# Replacements in a minibinder against a bacterial DUF1732 domain-containing protein

Target, a bacterial DUF1732 domain-containing protein: MGRVQTLLGDVEMDPVRIAQEVALMVDRLDCTEECVRLSAHIDQFRSLVEGPELAGRKLNFLLQEMNREANTIGAKSNDVEITRAVIVIKEEIERLREQVQNVE

Starting binder: PSKAELEREIKIYKKDIKNFKAMYAEVEDFHKKYPGYNAGISEALLRLIKAIIAHNKILLRKTEEAYAAN

Backbone model:
């Protein structure tokens, strides 16, 4: 807190303003890298499903990574609409896991 | 967030929506071509891709709104 107060353009900022600035940043956190990684994992998943051999362990690993990315996106947002959409994604990931388990 | 940062996010979300729509079409075409091959998995994957497209459309709309207000 004290170091942040002395590093800003004004000689000193009060802690309440700093806390408010941090809260605004948390509400608007950038999740684009998680979205990119989610995209890559889904593309890998599709390739395995459409390939000549169904690799159950690799598919399950990719589903775990997809769920991890979705959890991070949800945790970065205080927006109810985004959070609800992430819940739907997580539900569909779980349905996909159930299907993968049915194909031994 | 700066207008430049918002523009970067908009471009990423638009690109992701385009890519997921293309992937949806590819999975759908494969499923039609080979209807018995991993059909349950393909159907679940189509549902997941659609959910991701919907999520990215929400992100895009909110980011565009922030850009216009900035």

All structures here are computed, and each outcome reflects a prediction of the interface rather than a measured affinity.

Round 1. N70Q replaces the binder's last residue, which has no stable target contact. The variant is a much poorer predicted binder than the starting design, which remains the baseline. Gln70 also makes no lasting contact, yet the binder sits differently, a shift the contacts do not explain.

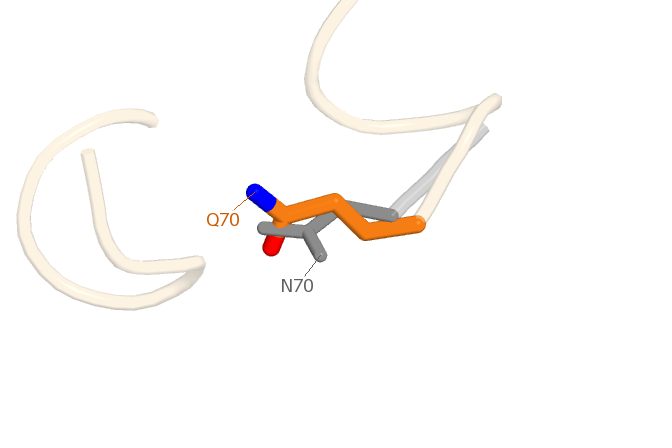
N70Q, with the old binder overlaid on the new pose and no target residue in range; close-ups show old side chains gray, new ones orange and target residues blue. These views use one predicted model apiece and draw its polar contacts as dashes; only those that persist from model to model count as bonds in the text.

Round 2. L48W/K62Y changes binder Leu48, which rests against target Glu92 and Ile93, and Lys62, which touches target Ile82 and forms salt bridges with Asp79 and Glu81. The modelled interface deteriorates sharply. No reliable placement emerges; added bulk at 48 or lost charge at 62 could be responsible.

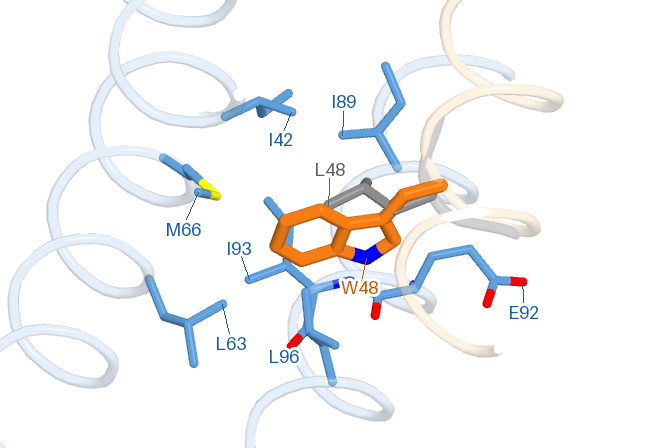
L48W, overlaid on the earlier pose, near target Ile42, Met66, Glu92 and Ile93.

Round 3. I12K/R61A replaces binder Ile12, lying against target Thr32, and Arg61, paired with target Glu81. It comes out far behind in the prediction. Its position is uncertain, perhaps because it gives up both a nonpolar contact and a salt bridge.

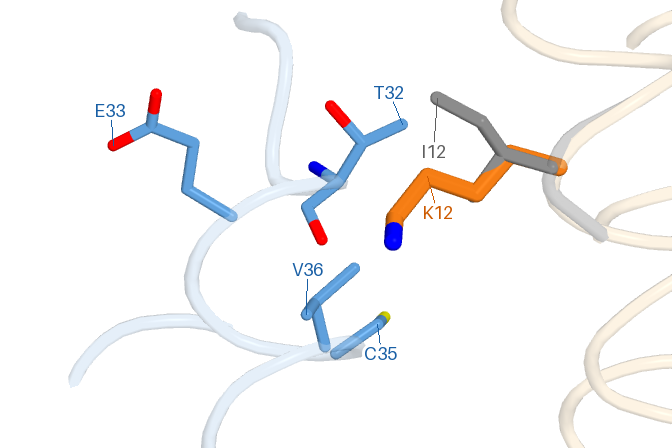
I12K, overlaid on the earlier pose, near target Thr32, Glu33, Cys35 and Val36.

Round 4. D16P/R47V alters binder Asp16, which grazes target Cys35 and Val36, and Arg47, salt-bridged to target Glu92 but close to the like-charged Arg95. The predicted effect is strongly negative, with no dependable pose. Proline may disrupt the binder's first helix, and valine cannot keep the salt bridge.

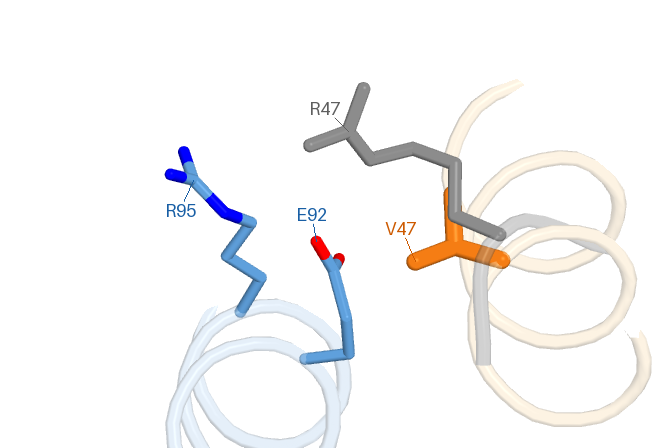
R47V, overlaid on the earlier pose, near target Glu92 and Arg95.

Round 5. E26I/I52V changes binder Glu26, paired with target Arg46, and Ile52, nestled against target Leu38, Ile42 and Ile89. The variant is predicted to bind much worse and cannot be placed reliably. Losing the charge or underfilling the hydrophobic patch could each contribute.

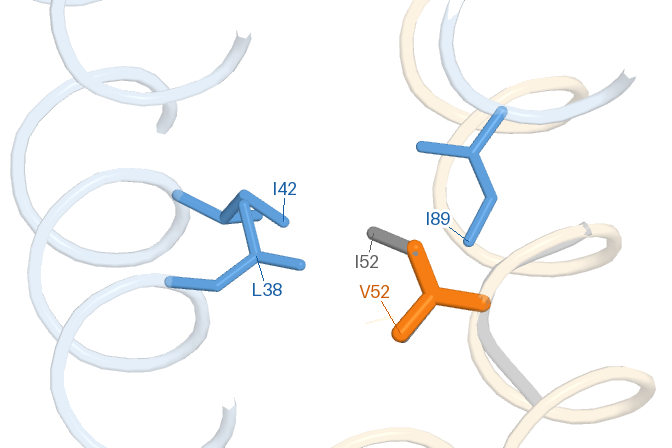
I52V, overlaid on the earlier pose, near target Leu38, Ile42 and Ile89.

Round 6. F30W/R47K replaces binder Phe30, which leans on target Glu50, and Arg47, the partner of target Glu92. This pair falls far behind in the prediction, and its docking is uncertain. Lysine keeps the charge, so its shorter reach or the larger ring at 30 may be the problem.

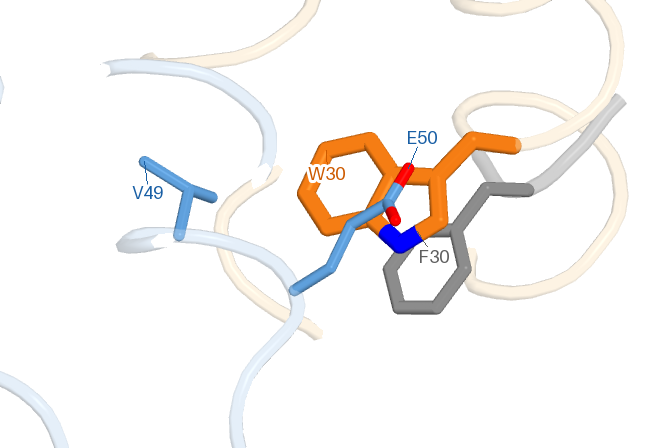
F30W near target Val49 and Glu50.

Round 7. F30N changes only binder Phe30, beside target Glu50. The predicted effect is negative, so the starting design remains the baseline. Asn30 still touches Glu50, but binder Arg8 loses its salt bridge to target Asp30, and binder Glu9 and Tyr13 leave target Thr32. The local contact does not account for these distant losses.

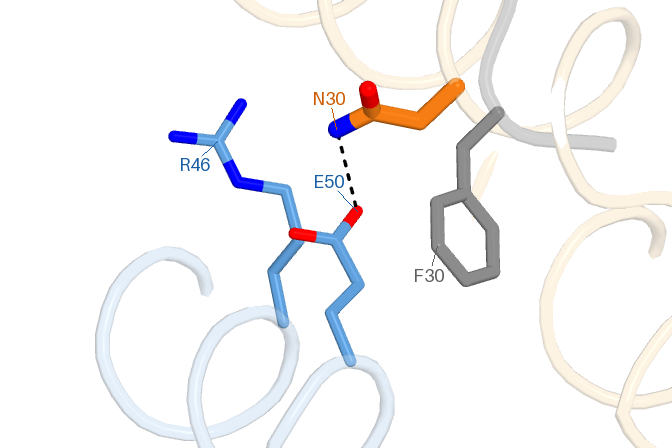
F30N near target Arg46 and Glu50.

Round 8. F30N/G40D combines that replacement with one at binder Gly40, which only brushes target Gln99. The variant is a better predicted binder and becomes the baseline. Asn30 now hydrogen-bonds to target Glu50 and Asp40 rests against Gln99, although binder Ile41 leaves target Val100. Since F30N alone falls behind, G40D makes the difference in this background, perhaps by adding contact and steadying the start of the second helix.

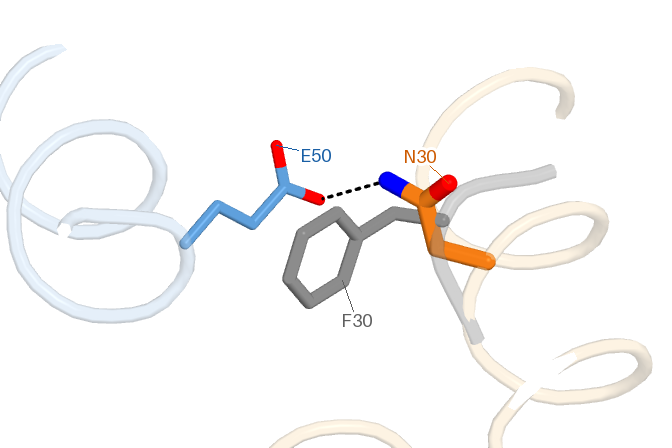
F30N beside target Glu50.

Round 9. E9Q replaces binder Glu9, which touches target Thr32 and the like-charged Asp30. The modelled interface improves, and Gln9 joins the baseline. It keeps both contacts without the negative charge, probably relieving repulsion. Binder Tyr13 gains a hydrogen bond to the backbone of target Cys31, and binder Asn38 and Ile41 reach target Val49 and Val100 respectively, while binder Arg8 loses a hydrogen bond to Thr32.

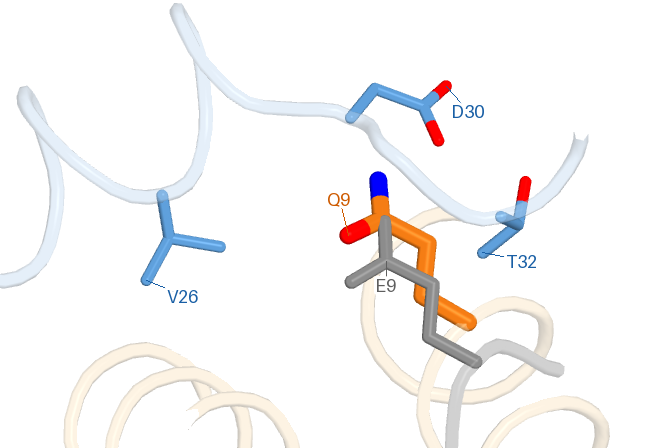
E9Q near target Val26, Asp30 and Thr32.

Round 10. L48Y changes binder Leu48, now against target Ile42, Glu92 and Ile93. The result is a far poorer predicted binder. Tyr48 additionally reaches target Met66, Ile89 and Leu96, but binder Ile52 loses target Leu38 and Ile42, and binder Met23 trades target Arg46 for Ser39. The site seems suited to leucine's shape, with the ring gaining contacts at its neighbors' expense.

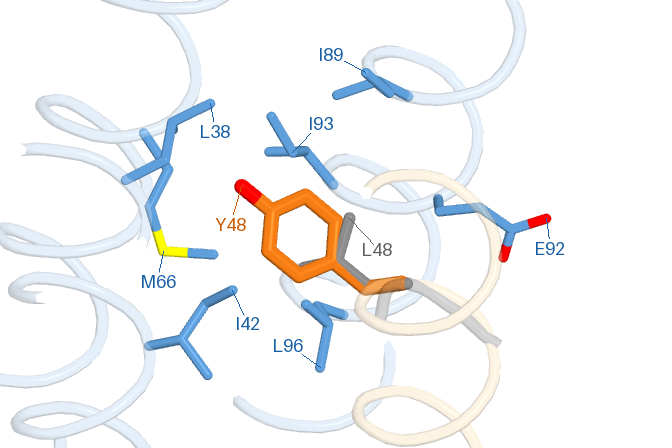
L48Y among target Leu38, Ile42, Met66, Ile89, Glu92, Ile93 and Leu96.

Round 11. Y13E/L48W replaces the same leucine and binder Tyr13, which lies along target Cys31, Thr32 and Cys35 and hydrogen-bonds to the Cys31 backbone. Predicted binding is much worse, and no trustworthy pose results. This fits a poor tolerance for rings at 48, though losing Tyr13 may also matter.

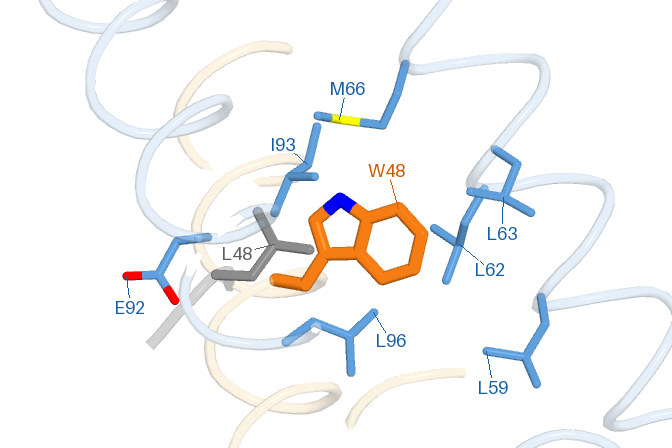
L48W near target Leu63, Met66, Glu92, Ile93 and Leu96.

Round 12. E5G/D16E changes binder Glu5, near the like-charged target Asp30, and Asp16, at the fringe of target Cys35, Val36 and Ser39. The prediction is essentially unchanged, and the baseline stays. Gly5 makes no stable contact, while Glu16 touches Val36 and hydrogen-bonds to Ser39. Losses may offset this: binder Arg8 parts from target Asp30, and binder Asn38 from target Val49.

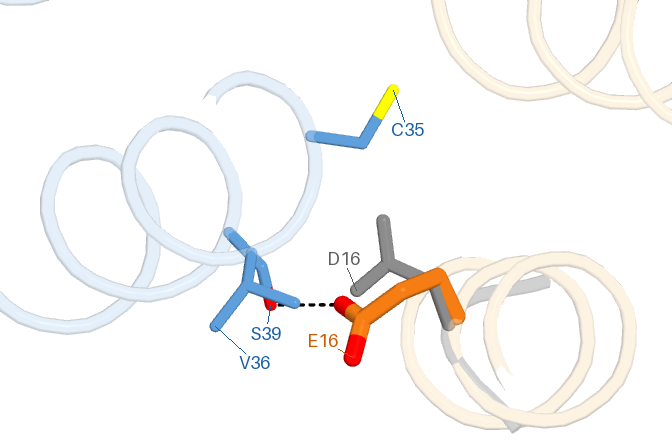
D16E near target Cys35, Val36 and Ser39.

Round 13. L6M/A44K replaces binder Leu6, which skims target Val26, and Ala44, set against target Leu96. The variant comes out behind in the prediction. Met6 has no lasting contact; Lys44 touches target Leu96 and Arg95, and binder Leu48 also reaches Leu96. A positive charge beside Arg95 may be the cost, though neither replacement is tested alone.

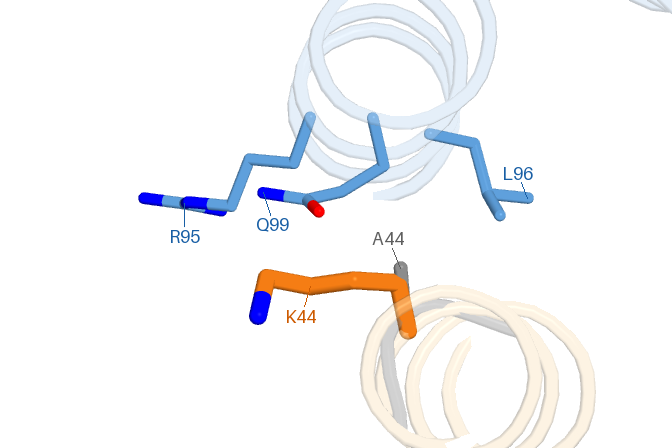
A44K near target Arg95, Leu96 and Gln99.

Round 14. R8Q/K62E changes binder Arg8, salt-bridged to target Asp30, and Lys62, salt-bridged to target Asp79 and Glu81. The modelled interface deteriorates greatly. Gln8 loses touch with the target, and Glu62 puts a negative charge beside Asp79 and Glu81. Lost attraction and new repulsion probably outweigh the contacts binder Leu48 and Ile58 gain with target Ile89 and Ile82.

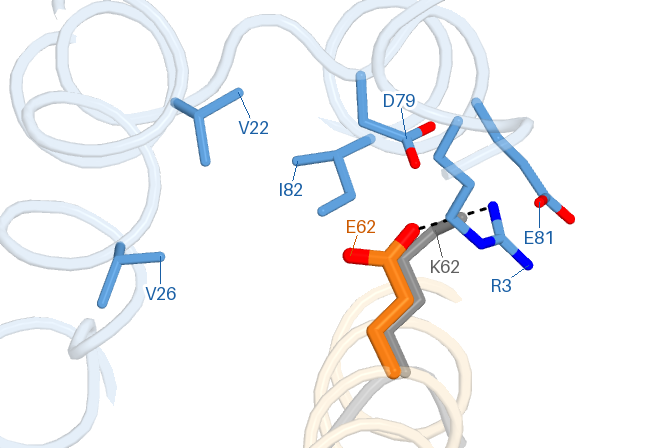
K62E near target Asp79, Glu81 and Ile82.

Round 15. E28D/L45F replaces binder Glu28, which has no stable target contact, and Leu45, which lies against target Phe45, Arg46 and Leu96. The pair comes out ahead in the prediction and enters the baseline. Binder Phe45 keeps those partners and adds target Ile42, while Asp28 stays out of contact. Fuller hydrophobic packing is a plausible reason, though the replacements are not separated. The gain comes despite binder Arg8, Ile12 and Tyr13 losing links to target Asp30, Thr32 and Cys31.

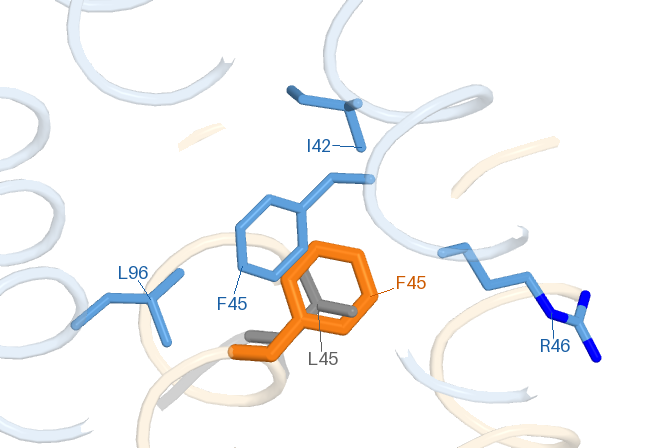
L45F among target Ile42, Phe45, Arg46 and Leu96.

Round 16. R47H/L48I changes binder Arg47, paired with target Glu92, and Leu48, against target Glu92 and Ile93. The predicted effect is heavily negative, leaving the pose unresolved. Histidine is shorter and mostly neutral, and isoleucine branches closer to the backbone than leucine, so either may fit poorly.

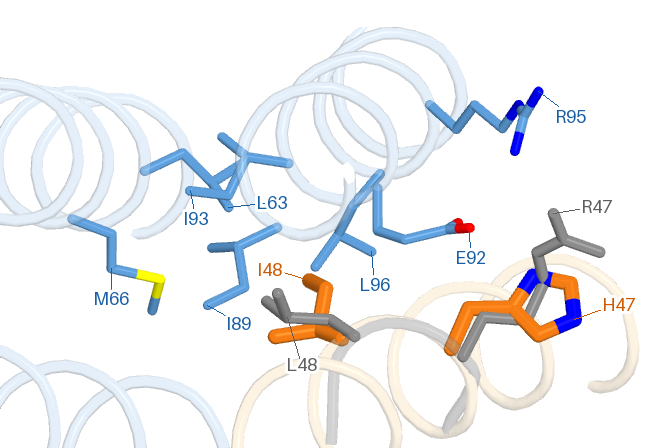
R47H/L48I, overlaid on the earlier pose, near target Ile89, Glu92, Ile93 and Arg95.

Round 17. R8I/R47Y replaces binder Arg8, now only grazing target Thr32, and Arg47, still paired with target Glu92. The variant is predicted to bind far worse, without a credible placement. Every variant lacking Arg47 fares this way, suggesting that its reach and charge matter, but each carries another replacement too.

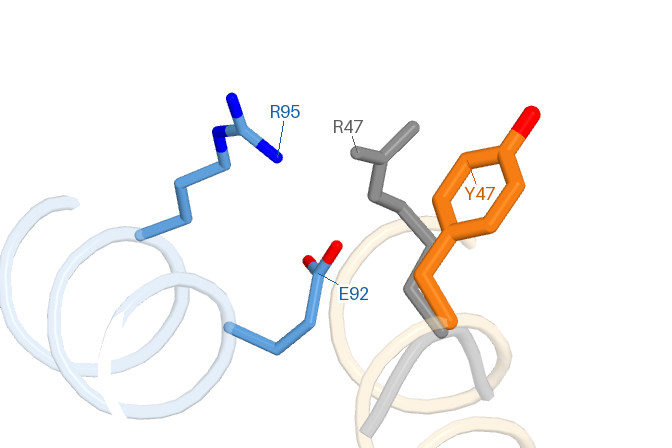
R47Y, overlaid on the earlier pose, near target Glu92 and Arg95.

Round 18. A51G/R61K shortens binder Ala51, against target Ile89, and Arg61, salt-bridged to target Glu81. This is a poorer predicted binder. Both new residues keep only marginal contact with those partners, and binder Tyr37 leaves target Glu50. The missing methyl group and salt bridge may both count.

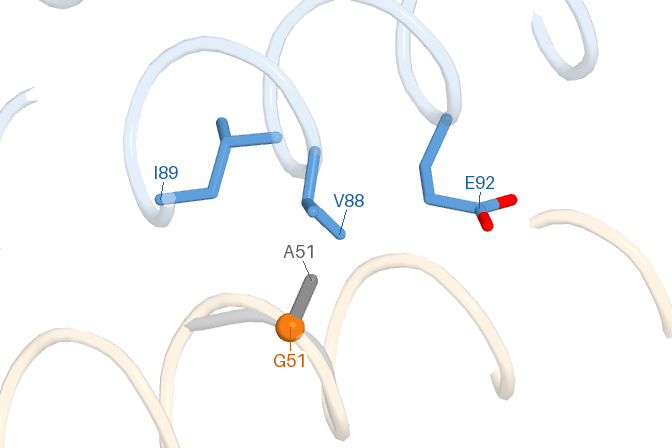
A51G near target Val88, Ile89 and Glu92.

Round 19. D40S/I41Y changes binder Asp40, against target Gln99, and Ile41, which meets target Val49, Leu54, Gln99, Val100 and Val103. The modelled interface deteriorates. Ser40 hardly reaches Gln99, and Tyr41 gains target Phe45 and Leu96 but gives up Leu54, Val100 and Val103. Binder Asn30 also loses its hydrogen bond to target Glu50. The ring may suit this patch less well, although the weaker contact at 40 could contribute.

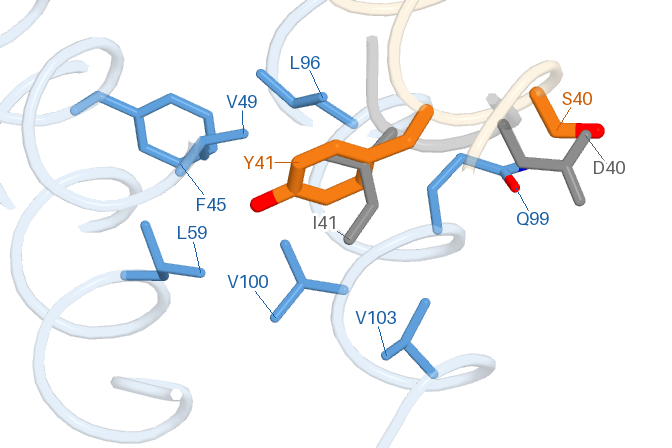
D40S/I41Y near target Phe45, Val49, Leu96, Gln99, Val100 and Val103.

The best design is the round 15 baseline, carrying E9Q/E28D/F30N/G40D/L45F. It is predicted to bind far better than the start, with a confidently modelled interface.

Final binder: PSKAELERQIKIYKKDIKNFKAMYAEVDDNHKKYPGYNADISEAFLRLIKAIIAHNKILLRKTEEAYAAN

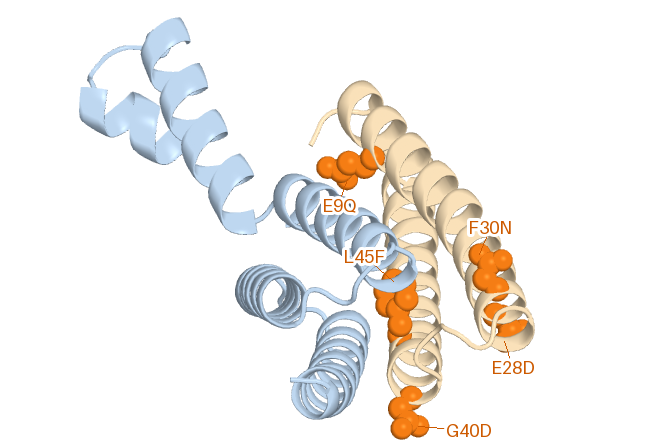
The final complex, with the target pale blue, the binder pale orange and side chains that differ from the start as orange spheres.

The predictions favor a closely fitted hydrophobic center. Binder Ile41, Phe45, Leu48 and Ile52 cover the target surface that includes Leu38, Ile42, Val49, Ile89, Ile93 and Leu96, flanked by small alanines at 44 and 51. Binder Phe20 and Met23 also meet target Ile42, and binder His55 meets target Ile89. An aromatic ring is accommodated at binder position 45, whereas 48 does best as leucine.

Around this center, the predictions favor complementary charges: binder Glu26 for target Arg46, binder Arg47 for target Glu92, and binder Arg61 and Lys62 for the target's acidic Asp79 and Glu81 patch. Most evidence for these comes from paired replacements. Neutral glutamine is preferred to glutamate at binder position 9, near target Asp30, and binder Asn30 is favored when accompanied by Asp40, the two meeting target Glu50 and Gln99. The modelled results argue against rings at 48, against shortening or neutralizing the salt-bridging side chains, and against new like charges facing the target.